# Tuning a minibinder against an alpha/beta hydrolase

A lysine on a helix of the target, an alpha/beta hydrolase from Hyphomicrobiales, meets acidic, basic and hydrophobic side chains of a 75-residue minibinder all at once. Every structure and outcome here is a computational prediction, and none has been checked by experiment.

Target sequence: MSKPVLYLLPGLLCDARIFATQIADLADTCEVKSLDFFGFDSIPAMAQHVLKQAPEKFSVAGFSMGGRVAFEVFRQAPERIERFCAFDTGLPPLAPGELEKREAIIKLAYDKGMEGLADSWLPPMIHPARQGDEAFMKPLRDMILSVTPEIHEKQIRALISRPDARPVLQQIHCPALFLAGRQDAWSPPEHHEEMAKAVPGSRLVVIEDSGHFVSVEQPAAFTKALREWMEIKV

Starting binder: RSIAEGEREMRRLLEQMKALADSGAAPDDPEYQALERRFLRVYVESGSDAFADLLIEMLGFDNAHRRASGAYLYD

Structure prediction before any mutation:
């Protein structure tokens, strides 16, 4: 029997680098793949990008913006999804007041470059105990610096126009995992508790001592949660 | 209208946001959110990079305020 396929979907300004540990450590039982969404400006187009690459049947786990993409992948092709995971992410479409903040952040990247954006945007997403750890922060900062204000703007525009993911929850009947870092201020555990309540039989995991970037902040605990979820028979 | 006028308005709005937070207003308080929106609008409409440091200061304050109050940020 062939190994199950897992697609790990990255967040804003991220690529497969944030999943390096999971790709390596899960390879014994899963065919683990990732990608990036550079150059896309809509969540539905990002979901199509995944569906064009993925085999007929696969499992998906989406991080933050990638969690929005995972919900949209499920909406577009629910029959193809063997197992569903969304982590450090959210459900509602654009909130009141959100547009102004998003447009200011777009302008900031043009005004200060990706260096200025990374210095102001990245540290708050990380657990406070790690925010001053230069060895930890450097790879994340380097990843952000490898892209452009134009790529950033496109991905923010995708978030501005994101579909409401709440109706998709009602359609999920496959093995599901909802997961967040305990200290995630952007996409907190409480939002994932609500997701899990809406999907009977799903798993809820809260990763202790982690902010938004669970895959790199607590790689062992996150990898364990993914492994256990992927072992659920379909 | 002028760069100096825009800077004064943004500083005034930030001080008002801080005063509301100090008085116990939550980040989702409508008055706090109205001040935030006005601040952001002045920044975006300025057409100038002169105010980027003020934006960074406001975002840092708002983030700390949301963390301290248990409020959620946008992903």
């Amino acid at each position: 029997m062939s190994k199950p396929v897992l697609y790990l979907l990255p967040g804003l300004l991220c690529d497969a680098r944030i999943f390096a540990t999971q790709i390596a450590d899960l390879a014994d039982t899963c065919e683990v793949k990732s990608l990036d969404f550079f150059g896309f400006d809509s969540i539905p187009a990002m979901a199509q990008h995944v569906l064009k690459q993925a085999p007929e049947k696969f499992s998906v786990a989406g991080f933050s913006m990638g969690g929005r993409v995972a919900f949209e992948v499920f909406r577009q092709a629910p029959e193809r999804i063997e197992r569903f995971c969304a982590f450090d992410t959210g459900l509602p479409p654009l909130a009141p007041g959100e547009l102004e903040k998003r447009e200011a952040i777009i302008k900031l990247a043009y005004d200060k470059g990706m260096e200025g954006l990374a210095d102001s945007w990245l540290p708050p997403m990380i657990h406070p105990a790690r925010q001053g750890d230069e060895a930890f922060m450097k790879p994340l900062r380097d990843m952000i610096l490898s892209v452009t204000p134009e790529i950033h703007e496109k991905q923010i525009r995708a978030l501005i126009s994101r579909p409401d993911a709440r109706p998709v929850l009602q359609q999920i009947h496959c093995p599901a995992l909802f997961l967040a870092g305990r200290q995630d201020a952007w996409s907190p555990p409480e939002h994932h508790e609500e997701m899990a309540k809406a999907v009977p039989g799903s798993r809820l995991v809260v990763i202790e001592d982690s902010g938004h970037f669970v895959s790199v902040e607590q790689p062992a605990a996150f990898t364990k949660a993914l492994r256990e979820w992927m072992e659920i028979k379909v | 209208r002028s760069i100096a006028e825009g800077e004064r308005e943004m500083r005034r709005l930030l001080e008002q946001m801080k005063a509301l937070a100090d008085s116990g207003a939550a980040p989702d308080d409508p008055e706090y959110q109205a001040l935030e929106r006005r601040f952001l609008r002045v920044y975006v409409e300025s057409g100038s990079d002169a105010f980027a440091d003020l934006l960074i200061e406001m975002l840092g304050f708002d983030n700390a305020h949301r963390r301290a109050s248990g409020a959620y940020l946008y992903d």

That lysine is Lys101. The binder's second and third helices lie along the target from Glu100 to Lys112, and its C-terminal tail reaches a target loop bearing Ala185, Trp186 and Pro188. Each variant is made from and compared with the current lead, which at first is the starting binder.

## 1. Y72P

What happens when Tyr72, in the binder's tail, becomes proline?

Y72P is predicted to boost binding greatly, and this variant becomes the current lead. Tyrosine rests against the target's Pro188 and hydrogen-bonds to Glu190, whereas proline keeps only the Pro188 contact. Nearby, binder Tyr74 trades target Ala95 for Trp186, and the backbone of binder Asp75 loses its hydrogen bond to target Arg102. Proline restricts backbone motion, so it may hold the tail in a shape worth more than the lost bonds.

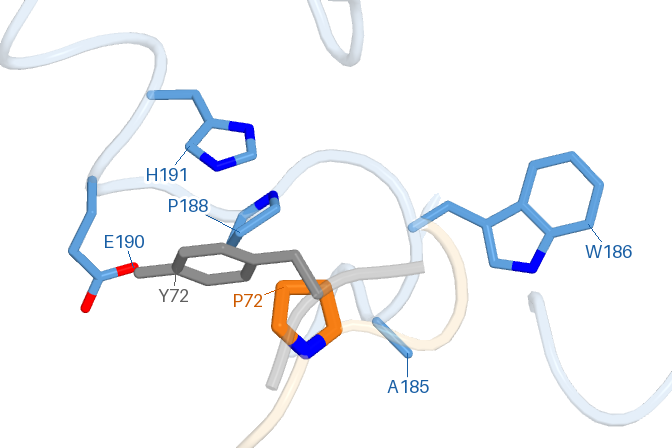
Y72P beside target Ala185, Trp186, Pro188 and Glu190, with the old side chain gray, the new one orange and target residues blue. Only one of the repeated predictions is pictured each time, with dashes for its possible hydrogen bonds; the text counts only contacts that most of the models share.

## 2. A25V

Does valine in place of Ala25, in a binder loop, make a difference?

A25V ranks about the same and is not kept. Neither side chain makes lasting contact with the target, so the added hydrophobic bulk presumably has nothing there to act on.

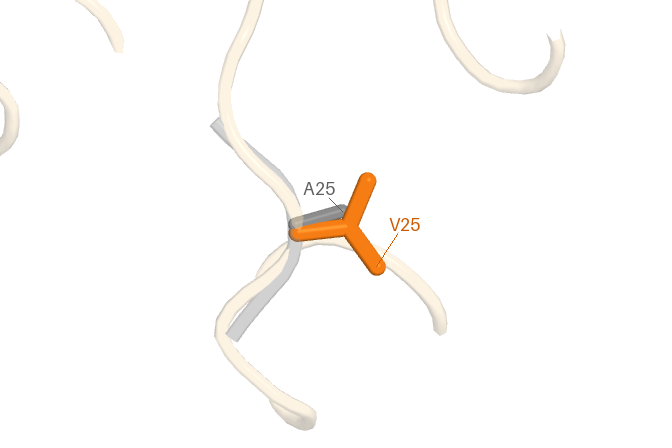
A25V, with no target residue near enough to be drawn.

## 3. E36W

How does tryptophan fare in place of Glu36, on the binder's second helix?

The calculation finds little to choose between E36W and the current lead, which stays. Glutamate forms a salt bridge with target Lys101, while tryptophan lies against that lysine and Gly97. The bridge from binder Asp62 to Lys101 also disappears. New packing may roughly repay the lost charge pairing.

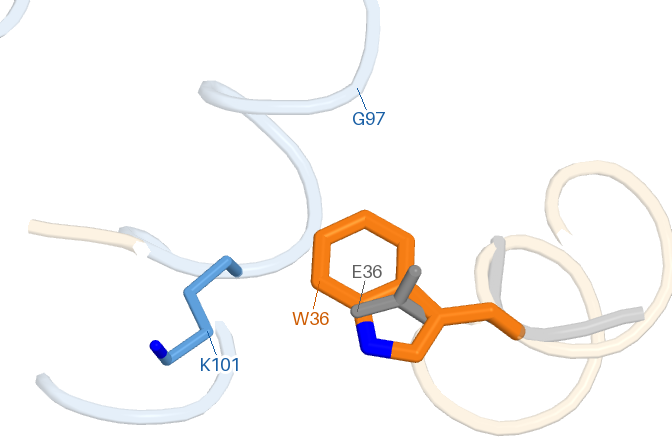
E36W with target Gly97 and Lys101.

## 4. S46Y

What follows from enlarging Ser46, at the end of the binder's second helix, to tyrosine?

S46Y ranks worse and is dropped. Serine only grazes target Lys107, and tyrosine finds no stable partner. The backbone hydrogen bond to Lys107 moves from binder Ser48 to Gly47, and binder Asp49 leaves target Asp111. This suggests that the large ring disturbs the adjoining loop and offers little in return.

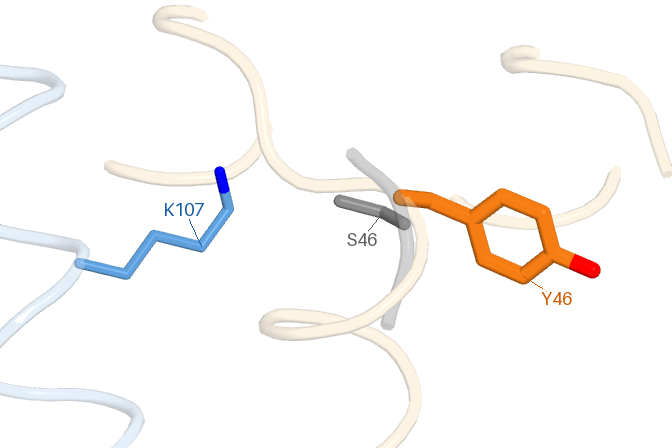
S46Y near target Lys107.

## 5. D53Q

What is the effect of glutamine replacing Asp53, on the binder's third helix?

D53Q is expected to reduce affinity, so aspartate stays. Its salt bridge with target Lys112 gives way to a glancing contact. Glutamine can hydrogen-bond but carries no negative charge, and with the other contacts unaltered, the missing charge is the likely cause.

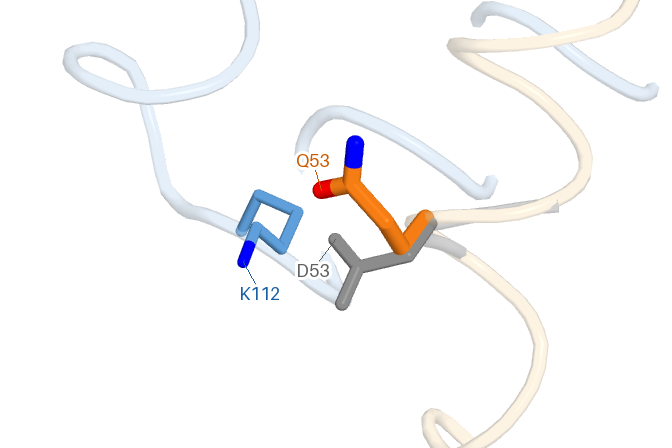
D53Q with target Lys112.

## 6. E36R

How does the design respond when binder Glu36 becomes arginine?

E36R leaves predicted binding essentially unchanged and is not adopted. A positive charge now sits near target Lys101 where there was a salt bridge, and binder Asp62 loses its own bridge to that lysine. Taken with E36W, this implies that charge pairing at Lys101 contributes little, perhaps because these flexible side chains can turn toward water.

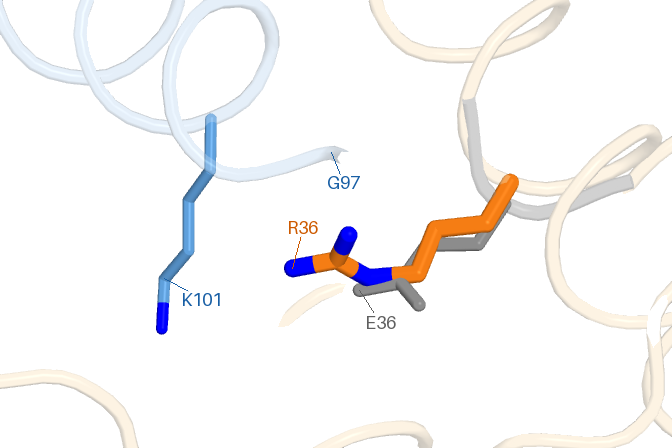
E36R with target Gly97 and Lys101.

## 7. D75P

What does proline do in place of Asp75, the binder's C-terminal residue?

D75P is favored by the calculation, making Y72P+D75P the current lead. Aspartate merely brushes target Ala95, whereas proline settles against Glu98. Removing a negative side chain near that glutamate could help, as could the added packing and a stiffer tail, but this change cannot separate the three.

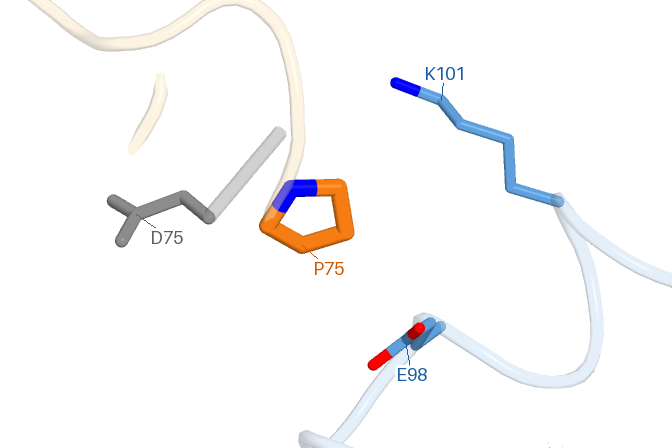
D75P with target Glu98 and Lys101.

## 8. L73N

How does asparagine compare with Leu73 in the binder's tail?

L73N is predicted to diminish binding, and leucine is retained. Leucine nestles against target Ala185 and Trp186, with a hydrogen bond between its backbone and that of Ala185. Asparagine keeps that bond and the Trp186 contact and adds a hydrogen bond to target Lys101, but loses the Ala185 packing. Binder Tyr74 also lets go of target Arg102 and Trp186. A polar amide is costly to strip of water, so it probably suits this nonpolar patch less well.

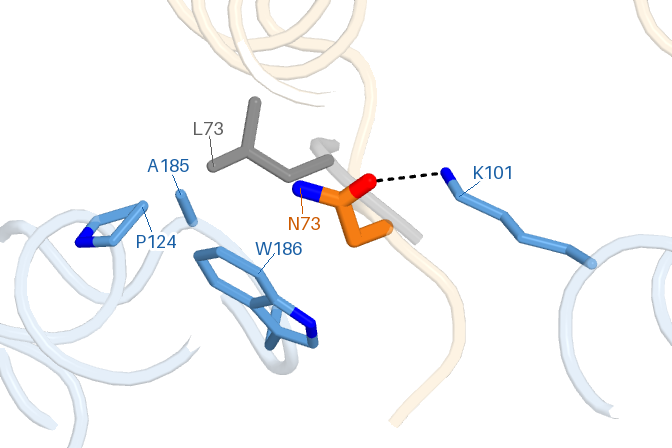
L73N among target Lys101, Pro124, Ala185 and Trp186.

## 9. Y74I

What comes of exchanging the binder's neighboring Tyr74 for isoleucine?

Y74I ranks level with the current lead and is set aside. Tyrosine touches target Glu98, Lys101, Arg102 and Trp186 and hydrogen-bonds to Arg102, while isoleucine reaches only Lys101. Binder Pro75, however, takes up contact with Arg102 and Trp186, which may compensate. A residue with many partners can still be replaceable.

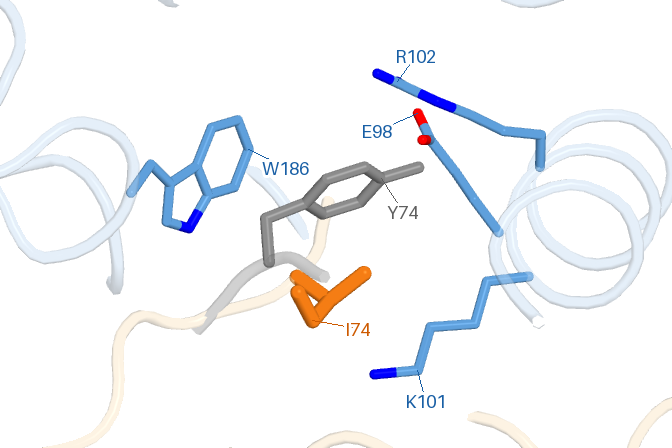
Y74I with target Glu98, Lys101, Arg102 and Trp186.

## 10. N63Q

What happens when Asn63, on the binder's third helix, is lengthened to glutamine?

N63Q ranks far worse and is discarded. Asparagine lightly touches target Pro124, whereas glutamine lies against Trp186, and the binder shifts on the target. Some new contacts form, but binder Arg37 and Arg41 lose their packing against target Glu100, and Arg37 also leaves Gly97. A plausible reading is that the original arrangement cannot accommodate even one extra methylene group here.

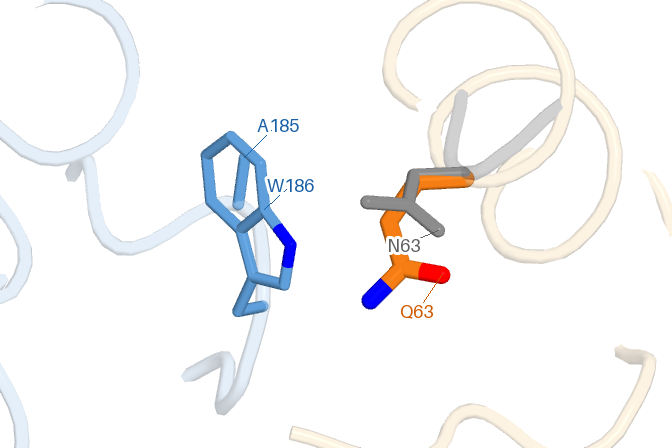
N63Q near target Ala185 and Trp186, with the old binder superimposed on the new pose.

## 11. A4P

Does proline in place of Ala4, early in the binder's first helix, matter?

A4P has no appreciable effect on expected affinity, so alanine remains. Neither residue engages the target, and proline is often tolerated in a helix's first turn. Binder Tyr74 loses its hold on target Arg102, and binder Arg41 its packing on Glu100. Nothing at position 4 explains those losses, which hints that these contacts are loose and of little weight.

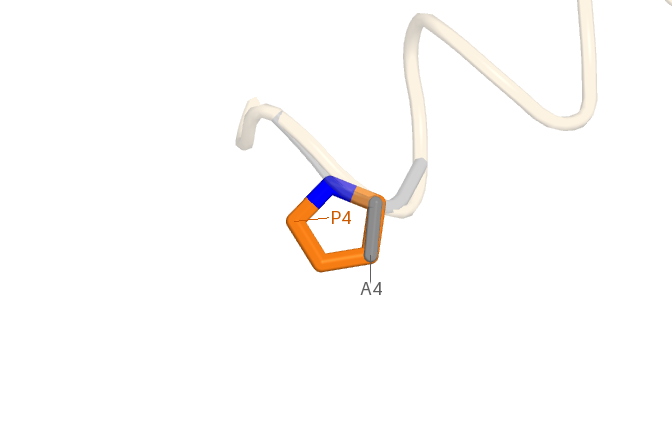
A4P, which has no target residue within drawing range.

## 12. P72Y

With Pro75 now present, what does returning binder position 72 to tyrosine do?

P72Y is disfavored by the calculation, and proline stays. Tyrosine touches target Ala185 as well as Pro188, but does not recover its earlier hydrogen bond to Glu190. Binder Tyr74 again parts from target Arg102, though A4P shows that this need not be costly. Proline is thus preferred with either residue at position 75, consistent with tail shape mattering more than side-chain reach.

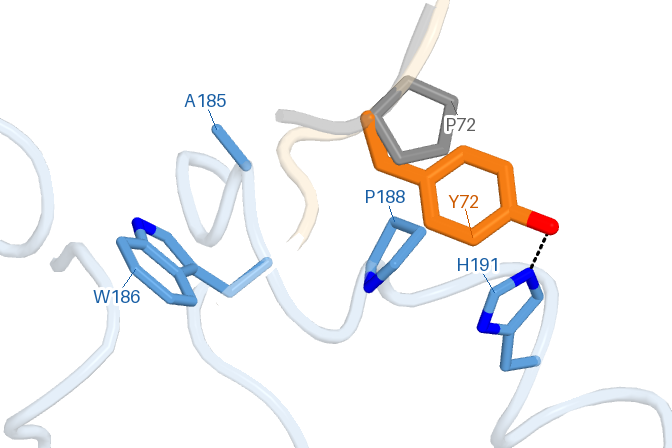
P72Y with target Ala185, Trp186, Pro188 and His191.

## 13. L55E

How does glutamate fare in place of Leu55, on the binder's third helix?

Predicted binding holds about steady with L55E, which is not carried forward. Leucine sits against target Ala104 and Leu108, and glutamate only skims them. Trading hydrophobic packing for a charge would usually carry a penalty. Binder Ala52 gains a contact with target Asp111, but the contacts do not clearly explain the tolerance.

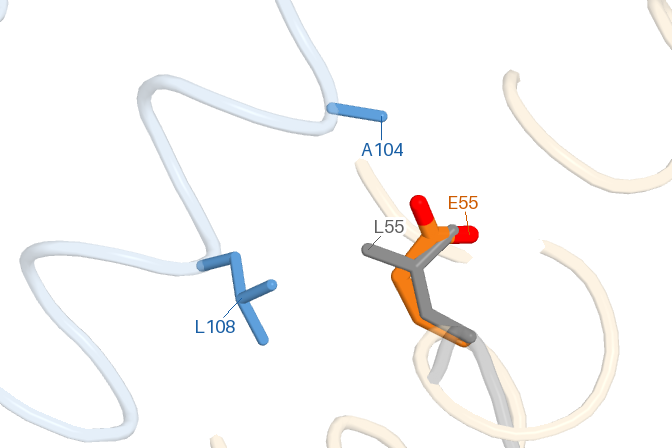
L55E facing target Ala104 and Leu108.

## 14. Y43L

What results when Tyr43, on the binder's second helix, becomes leucine?

Y43L is expected to reduce affinity, so tyrosine is kept. Both side chains lie against target Ala104 and Lys107, but only tyrosine hydrogen-bonds to Asp111 and the backbone of Leu108. Since the packing survives, the missing hydroxyl is the likeliest explanation.

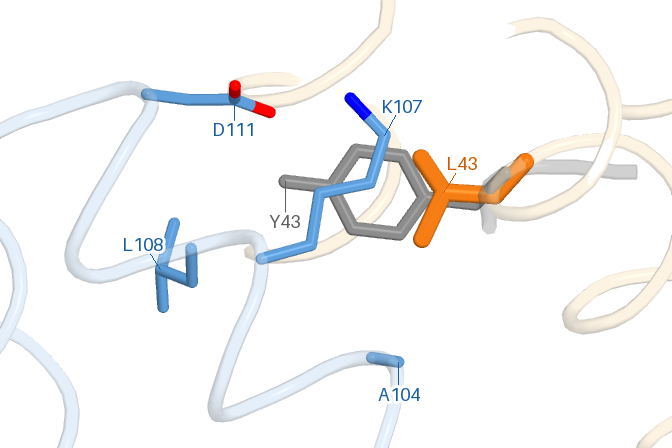
Y43L with target Ala104, Lys107, Leu108 and Asp111.

## 15. R41K

How does lysine compare with Arg41, on the same binder helix?

R41K ranks about the same, leaving the current lead in place. Arginine leans on target Glu100 and forms a salt bridge with it, while lysine, despite its equal charge, makes no persistent contact. This bridge therefore appears to add little.

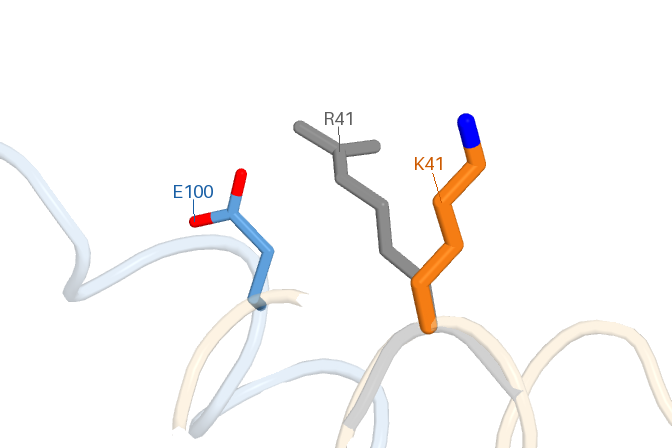
R41K near target Glu100.

## The resulting design

The best design overall is Y72P+D75P, from variant 7. It ranks far better than the starting binder, and its interface is modelled with confidence.

Final sequence: RSIAEGEREMRRLLEQMKALADSGAAPDDPEYQALERRFLRVYVESGSDAFADLLIEMLGFDNAHRRASGAPLYP

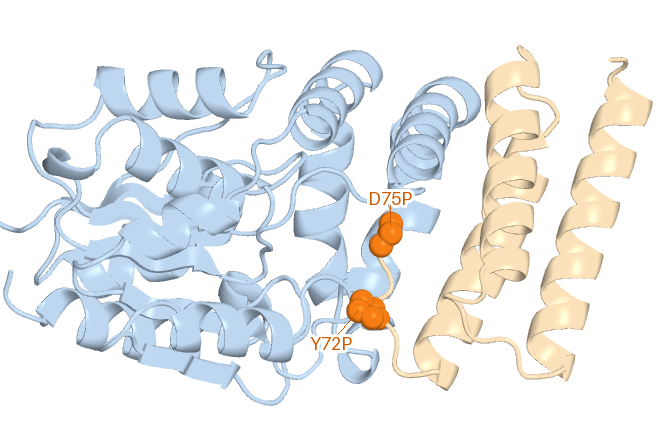
The final complex, with the target pale blue, the binder pale orange and the side chains changed by Y72P+D75P as orange spheres.

## What this target wants from a binder

The predictions favor a tail with proline at binder position 72, against target Pro188, and at 75, against target Glu98. Between them, they prefer hydrophobic Leu73 to asparagine on the target's Ala185 and Trp186. On the binder's helices, they favor Tyr43, whose hydroxyl reaches target Asp111 and the Leu108 backbone, and a negative side chain at 53 to pair with target Lys112.

Binder positions 36, 41, 55 and 74 touch the target yet tolerate the individual changes tried, as do positions 4 and 25 away from the interface. Salt bridges appear unequal: the one to target Lys112 matters in the calculation, while those to Glu100 and Lys101 seem dispensable.

Besides removing the favored side chains, the predictions argue against a bulky ring at binder position 46 and, most strongly, against lengthening Asn63 to glutamine beside target Trp186.